Interviewer: The target is an SCP-2 sterol transfer family protein from Actinocorallia: MAKHAFLSAAWLDAVDALRPEWPEPPAELAGLLINLIVKGGPDGDVQVHTNSGVVARGLDASATTTVTVPFEVAERLYVKNDPSLVMTAIMSGDLTIEGDSAQVMALIGVQGEPTAEQLAFQRKIQDLTA

The starting antibody Fv is: VH: QVQLQESGPGLVKPSETLSLTCTVSGFSMRGYLWHWVRQAPGKGLEWLGVINSRGLAGYNTPFTSRLTISVDTSKNQFSLKLSSVTAADTAVYYCARSDALGDVHWGQGTLVTVSS VL: EIVLTQSPDFQSVTPKEKVTITCRASQSINKVLHWYQQKPDQSPKLLIKHASTLLSGIPSRFSGSGSGTDFTLTINSLEAEDAATYYCQQTYSFPFTFGQGTKLEIK

Predicted structure:
């Protein structure tokens, strides 16, 4: 099985290739549009957005909320998968929010309660991650 | 239609712990934010804190040492405990729900008086 | 902590007139400013979210504007039922904060 560095270009391509298997997004996120910038990854900055819980590459100019996080923090949050660390990062300023902090907190709450389908998909992502 | 109802003692003695419960009906707690807000008689609104269904809480700065918010999703409830109360903690206490798009629903509020 | 300062604290207004209430933030909060109405002995009611988005069921005589640090709530052609206290609130950063309120009475 080919494995890729977290958030590398190859990793992003491999995740995109799983699109037919992506879980149905939570209804609670309908209409929620948030940009995410990860600074300093293995192939440079990563820019994505979530629209109603569906992640896509690039920033969306219509979003009024942008989350910026250093790669090392993003990697730690991914490996630990502990929602309390996300809140700690917000309160400490390691995770920077430009826009509505309540929107970000709501997103974190939903993502921290995955369905069985979402858990199965998380395992597939772990299998392709170095 | 979501309904939020505050419950708890209306009278609390100084130095004791003020304890309130908000019961949520009509909705799962998942995917929402659950707030406590208070209003002293004749005064403005004061945000106390927030919790999500996973128990992640944030508090207003002056309350960090004596306020605890907790959630029990099996009962569709979230709670407030405010320790070491004084007369300054006399207020109407509201619970509220917010969603990811910023819509908010409020409980009716409950007056708590701190008096000997 | 972001301080929200409303002006005026109190205003007595004749029906059918235009009313303007302001909210100034101690730092930029982009458009992350919300307006609430509270009538005596009632829970607060959200009127406007994100500076200018009117909630469903709120009369069109209410509008909001502003970005950055200066925000305005406007009531065109005031109605008697609009007598209430109005609060601005920010959710840009923790802790979330309210303005001190503006009490609006009808002459």

Designer: Every structure and effect on binding here is a computed prediction, presumably a reasonable guess, and none is measured.

Interviewer: Numbering runs sequentially along each chain, with H: for heavy, L: for light and no prefix for the target. What does H:M29N do?

Designer: H:Met29, in CDR-H1, has no lasting contact with the target. The mutant is expected to be a stronger binder and becomes the template for further mutations. H:Asn29 hydrogen bonds to Glu28, which may explain the gain in this setting.

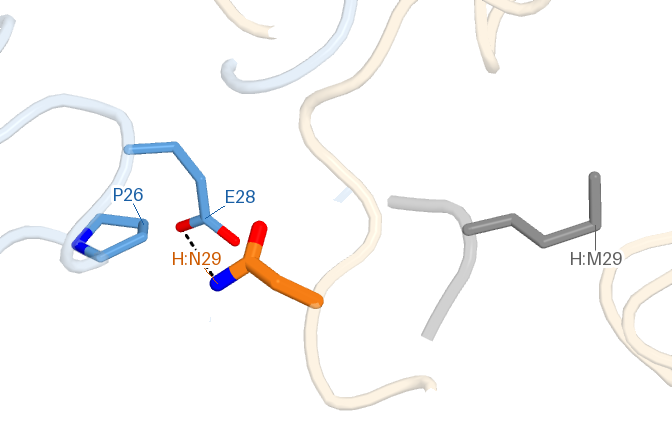
H:M29N near Pro26 and Glu28, with the old side chain gray, the new one orange and target residues blue. Only one of the repeated predictions is pictured each time, with dashes for its possible hydrogen bonds; the text goes by what most predictions agree on, which may be fewer bonds.

Interviewer: What about H:I51M+H:L56I+H:G58F, in CDR-H2?

Designer: H:Leu56 rests against Met105 and Ile108, while H:Ile51 and H:Gly58 make no consistent contact. Predicted affinity is higher, and this becomes the template. H:Phe58 reaches Met87, Ile90 and Met105, H:Ile56 meets Met87 and Met105, and H:Met51 stays out of the interface. Covering this hydrophobic patch probably helps, though no mutation can be credited alone.

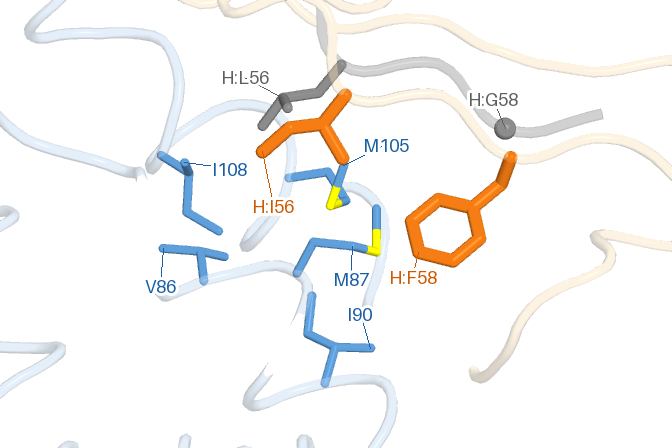
H:L56I+H:G58F beside Met87, Ile90, Met105 and Ile108.

Interviewer: And H:I56F+H:A57T, in the same loop?

Designer: H:Ile56 touches Met87 and Met105, and H:Ala57 grazes Met87. The pair scores about level with the template, which stays. H:Phe56 keeps only Met87, and H:Thr57 has no regular partner. A backbone hydrogen bond appears between H:Gly31 and Gly109 while H:Arg54 loses its bond to Ile108, so the changes may cancel.

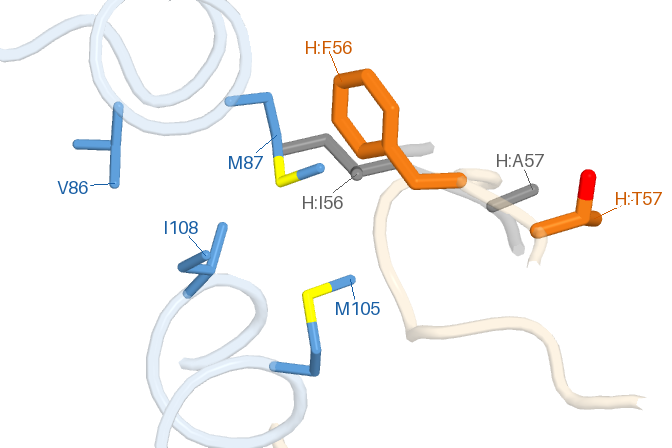
H:I56F+H:A57T with Val86, Met87, Met105 and Ile108.

Interviewer: How does H:R30E+H:R54K fare?

Designer: H:Arg30 touches Pro26 and hydrogen bonds to the Glu113 backbone. H:Arg54 bonds to Asn81 and the Ile108 backbone, and lies against Pro83, Gly109 and Gln111. This step is predicted to destabilize the complex and is dropped. H:Glu30 bonds to the Gln111 backbone, while H:Lys54 retains only Gly109 and Gln111. An acid near Glu28 and Glu113 may be repelled, though lysine's missing hydrogen bonds could also matter.

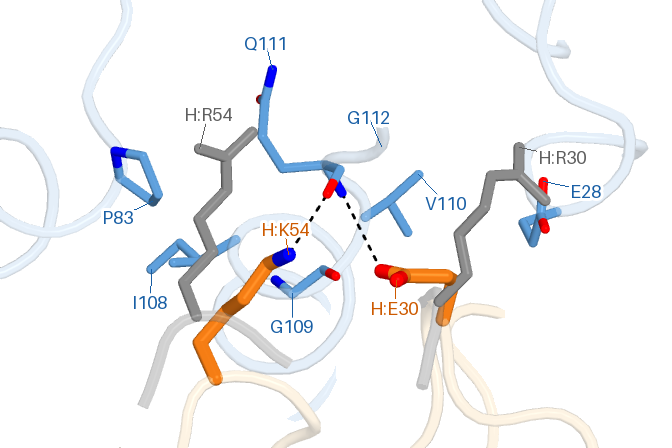
H:R30E+H:R54K among Glu28, Pro83, Ile108, Gly109 and Gln111.

Interviewer: H:N29M restores the original residue. What happens?

Designer: In the current template, H:Asn29 merely brushes Glu113. Predicted affinity is about unchanged, and the asparagine stays. Methionine again finds no lasting contact. The earlier bond to Glu28 is already absent, so there is presumably little to lose.

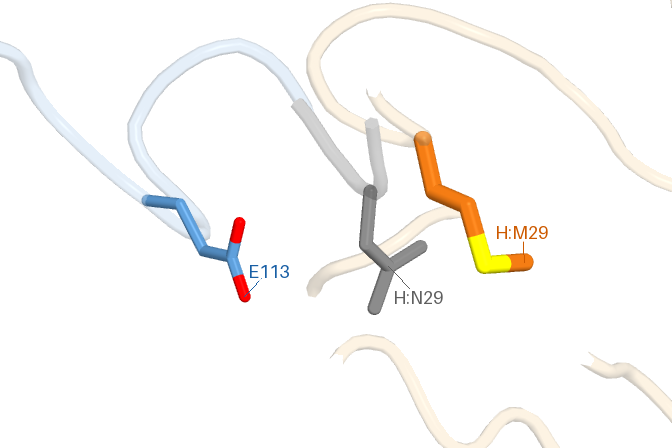
H:N29M shown with Glu113.

Interviewer: On the light chain, what comes of L:H34Y+L:T91W+L:Y92H?

Designer: L:His34, in CDR-L1, grazes Asp100. In CDR-L3, L:Thr91 hydrogen bonds to Asp100 and touches Ala102, while L:Tyr92 bonds to Glu98 and lies over Glu98 and Gly99. Both backbones bond to Ser101. The variant underperforms in silico and is set aside. The Ser101 bonds survive, but L:Trp91 loses Asp100, L:His92 bonds to Glu98 without packing against it, and L:Tyr34 remains marginal. Tryptophan may be too bulky for this polar loop, though its effect is not isolated.

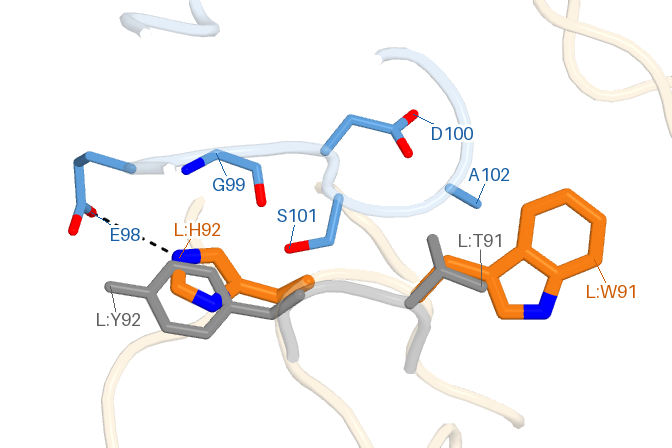
L:T91W+L:Y92H along the target stretch from Glu98 to Ala102.

Interviewer: And L:Y92Q by itself?

Designer: L:Tyr92 engages Glu98, Gly99 and Ser101. The mutant is expected to bind about equally well, so the template stands. Glutamine keeps just the backbone bond to Ser101, which suggests that the tyrosine side chain contributes little.

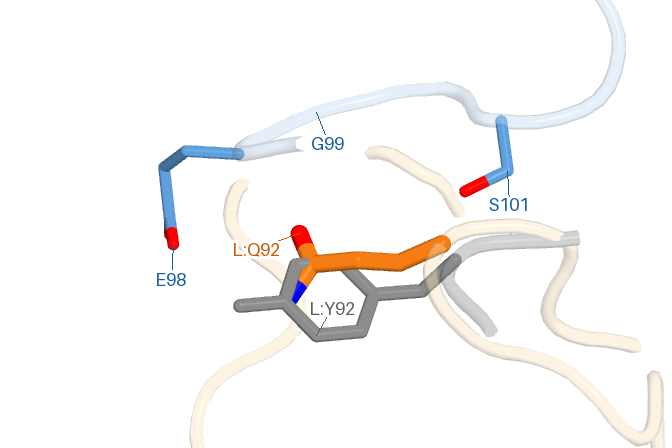
L:Y92Q next to Glu98, Gly99 and Ser101.

Interviewer: What does H:F58I+H:A100V+L:F96N do?

Designer: H:Phe58 covers Met87, Ile90 and Met105. The backbone of H:Ala100, in CDR-H3, bonds to Gln103, and L:Phe96, in CDR-L3, sits against Ser101 and Ala102. Predicted affinity is far lower, and the step is discarded. H:Val100 adds Glu28, Leu32 and Ala106, but H:Ile58 holds only Met105, and L:Asn96 scarcely reaches Ala102. Losing aromatic packing against the target's helices is a likely cause, although the mutations cannot be separated.

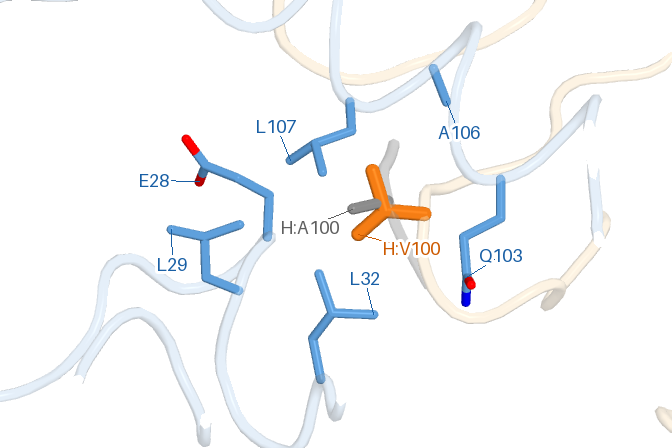
H:A100V amid Glu28, Leu32, Gln103 and Ala106.

Interviewer: How about H:G31I+L:F94M?

Designer: H:Gly31, in CDR-H1, skims Ala106, Gly109 and Val110, while L:Phe94, in CDR-L3, contacts Ser101 and Met105. The pair performs much like the template in silico and is not adopted. H:Ile31 meets Glu28 and Val110, and L:Met94 keeps Met105. The added packing may be offset by H:Arg54 losing its bond to Ile108.

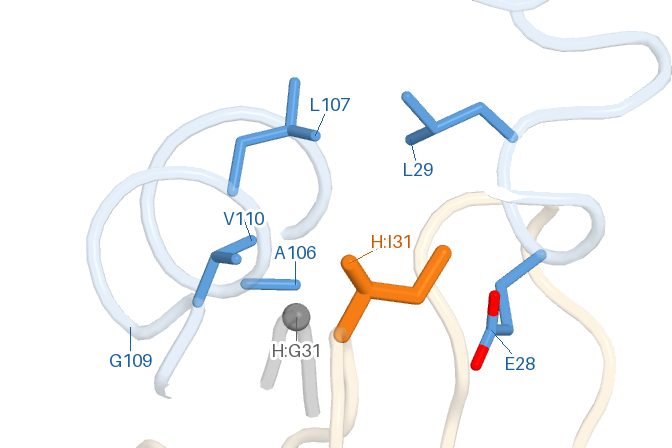
H:G31I with Glu28, Ala106, Gly109 and Val110.

Interviewer: What follows from H:L101I, in CDR-H3?

Designer: H:Leu101 leans on Glu28 and Leu32. Predicted stability hardly moves, and leucine stays. Isoleucine only grazes Glu28, Ala30 and Leu32, while H:Val50 picks up Met105. Either close packing here matters little or that gain compensates.

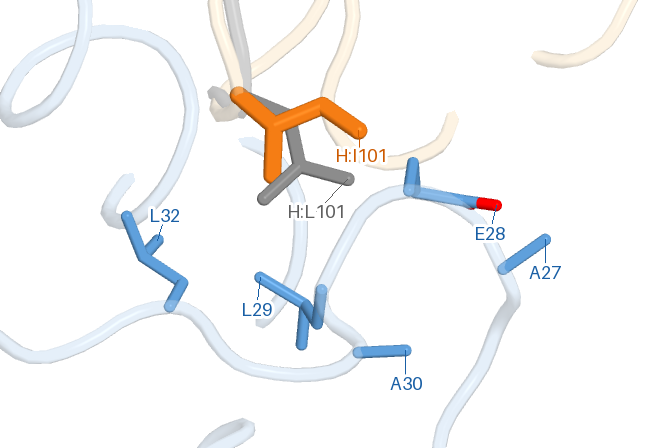
H:L101I near Glu28, Ala30 and Leu32.

Interviewer: And H:R30H+L:V32N?

Designer: H:Arg30 contacts Pro26 and the Glu113 backbone, and L:Val32, in CDR-L1, rests on Gly99 and Asp100. This variant is expected to be a much weaker binder and is dropped. H:His30 touches Gln111 and Glu113 without the hydrogen bond, while L:Asn32 keeps valine's partners and adds a bond to the Asp100 backbone. The contacts do not explain so large a fall. Losing positive charge near acidic residues, or stripping water from asparagine, might contribute.

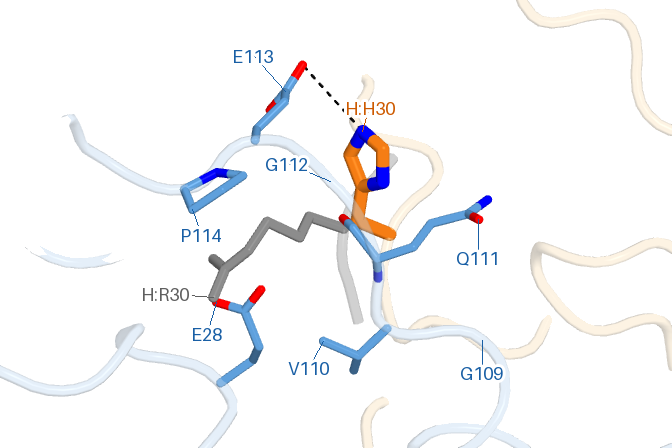
H:R30H with Glu28, Gln111 and Glu113.

Interviewer: Where does H:R54L+H:D99K+H:A100L land?

Designer: H:Arg54 bonds to Asn81 and Ile108. In CDR-H3, H:Asp99 touches Glu28 and H:Ala100 bonds to Gln103. The step scores on a par with the template, which is retained. H:Leu54 trades hydrogen bonding for packing against Pro83, Gly109, Gly112 and Glu113, and H:Lys99 finds no stable partner. H:Leu100 loses the backbone bond but contacts Leu29, Leu32, Gln103 and Ala106. Hydrophobic gains plausibly balance polar losses.

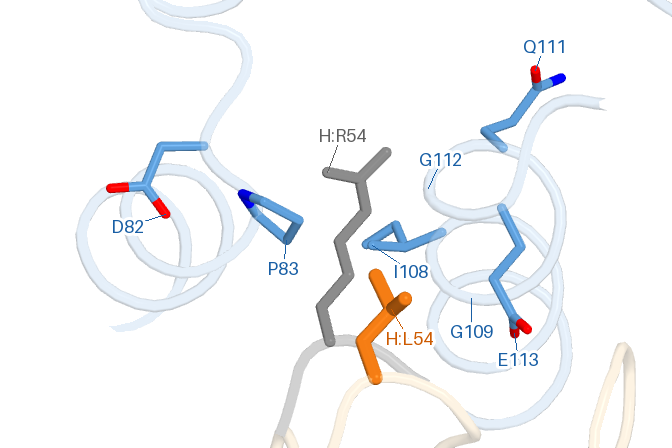
H:R54L beside Pro83, Gly109, Gly112 and Glu113.

Interviewer: What about H:G31A+H:R54S?

Designer: H:Gly31 lightly touches Ala106, Gly109 and Val110, while H:Arg54 spans Asn81, Pro83, Ile108, Gly109 and Gln111. The pair is predicted to stabilize the complex and becomes the template. H:Ala31 settles against Val110, and H:Ser54 keeps Gly109 and the bond to the Ile108 backbone. H:Asn52 now bonds to that backbone too, and H:Ile56 reaches Ile108. Small side chains may let the loops fit more closely, though the credit belongs to the pair.

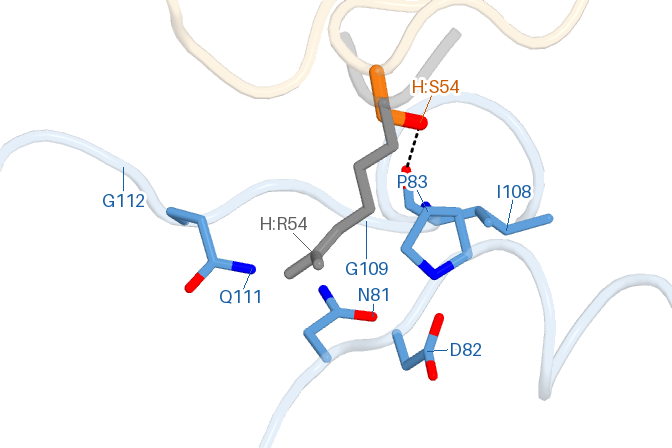
H:R54S with Asn81, Pro83, Ile108 and Gly109.

Interviewer: How does H:I56N+L:H50W compare?

Designer: H:Ile56 now lies against Pro83, Met87 and Ile108. L:His50, in CDR-L2, touches Thr64 and hydrogen bonds to Asp100. The variant scores below the template and is not kept. L:Trp50 preserves those contacts, but H:Asn56 only brushes Met105. H:Phe58 loses Met87, H:Asn52 loses Ile108, and H:Ser54 shifts its bonding from Ile108 to Gly109 and Gln111. A polar residue on the hydrophobic patch seems the likelier cause.

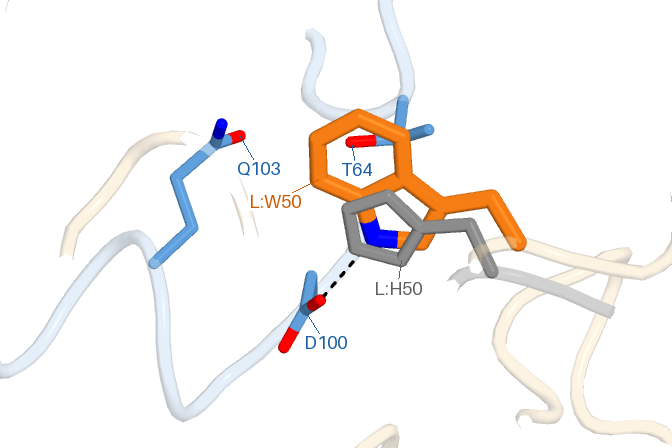
L:H50W near Thr64, Asp100 and Gln103.

Interviewer: And H:Y32W+L:T91H?

Designer: H:Tyr32, in CDR-H1, rests on Glu28, and L:Thr91 engages Asp100, Ser101 and Ala102. Predicted affinity is lower, so the template stays. L:His91 keeps threonine's contacts, but H:Trp32 loses Glu28, as does H:Arg30, and H:Phe58 slips off Met105. The larger side chains may shift how the heavy chain sits, though neither is tested alone.

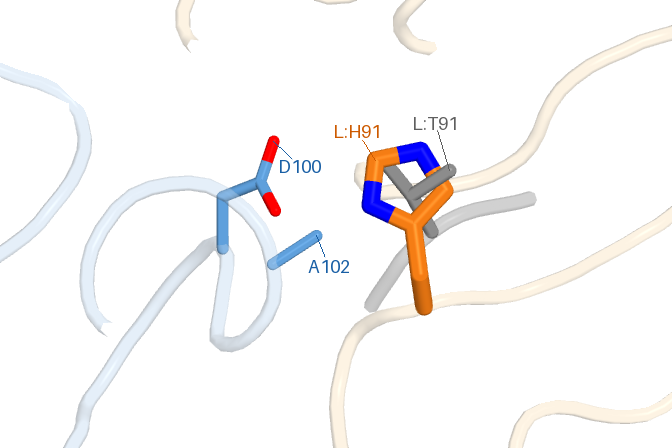
L:T91H beside Asp100 and Ala102.

Interviewer: Which design is best overall?

Designer: The one carrying H:M29N+H:G31A+H:I51M+H:R54S+H:L56I+H:G58F. It scores far above the start, and its interface is predicted with confidence. Its sequence is: VH: QVQLQESGPGLVKPSETLSLTCTVSGFSNRAYLWHWVRQAPGKGLEWLGVMNSSGIAFYNTPFTSRLTISVDTSKNQFSLKLSSVTAADTAVYYCARSDALGDVHWGQGTLVTVSS VL: EIVLTQSPDFQSVTPKEKVTITCRASQSINKVLHWYQQKPDQSPKLLIKHASTLLSGIPSRFSGSGSGTDFTLTINSLEAEDAATYYCQQTYSFPFTFGQGTKLEIK

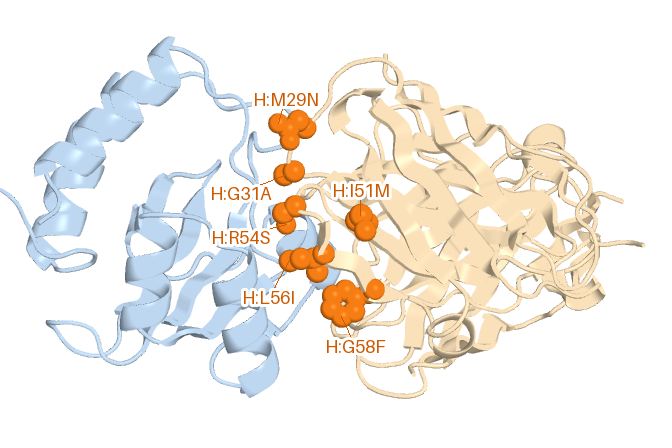
The whole final complex, with the target pale blue, the binder pale orange and side chains that differ from the start as orange spheres.

Interviewer: What does this target want from a binder?

Designer: The predictions favor hydrophobic cover for its helices and their edges. That means H:Ile56 and an aromatic H:Phe58 across Met87, Met105 and Ile108, with H:Leu33, L:Phe94 and L:Phe96 around Ala102 and Met105, and H:Ala100 and H:Leu101 on Leu32.

Along the loop from Ile108 to Val110 they favor compact residues: H:Ala31 for packing, and H:Asn52 and H:Ser54 for hydrogen bonds to the target's backbone. They also favor a positive H:Arg30, which forms salt bridges with Glu28 and Glu113 in the final model. On the light chain, L:Val32 packs against Gly99 and Asp100, L:His50 and a small, polar L:Thr91 bond to Asp100, and the CDR-L3 backbone holds Ser101.

Single mutations at H:Asn29, H:Leu101 and L:Tyr92 suggest some freedom there. The warnings are less certain, since they come from combined mutations. The predictions disfavor designs that replace H:Arg30, remove the rings of H:Phe58 and L:Phe96, put asparagine in place of H:Ile56 or L:Val32, or enlarge H:Tyr32 or L:Thr91.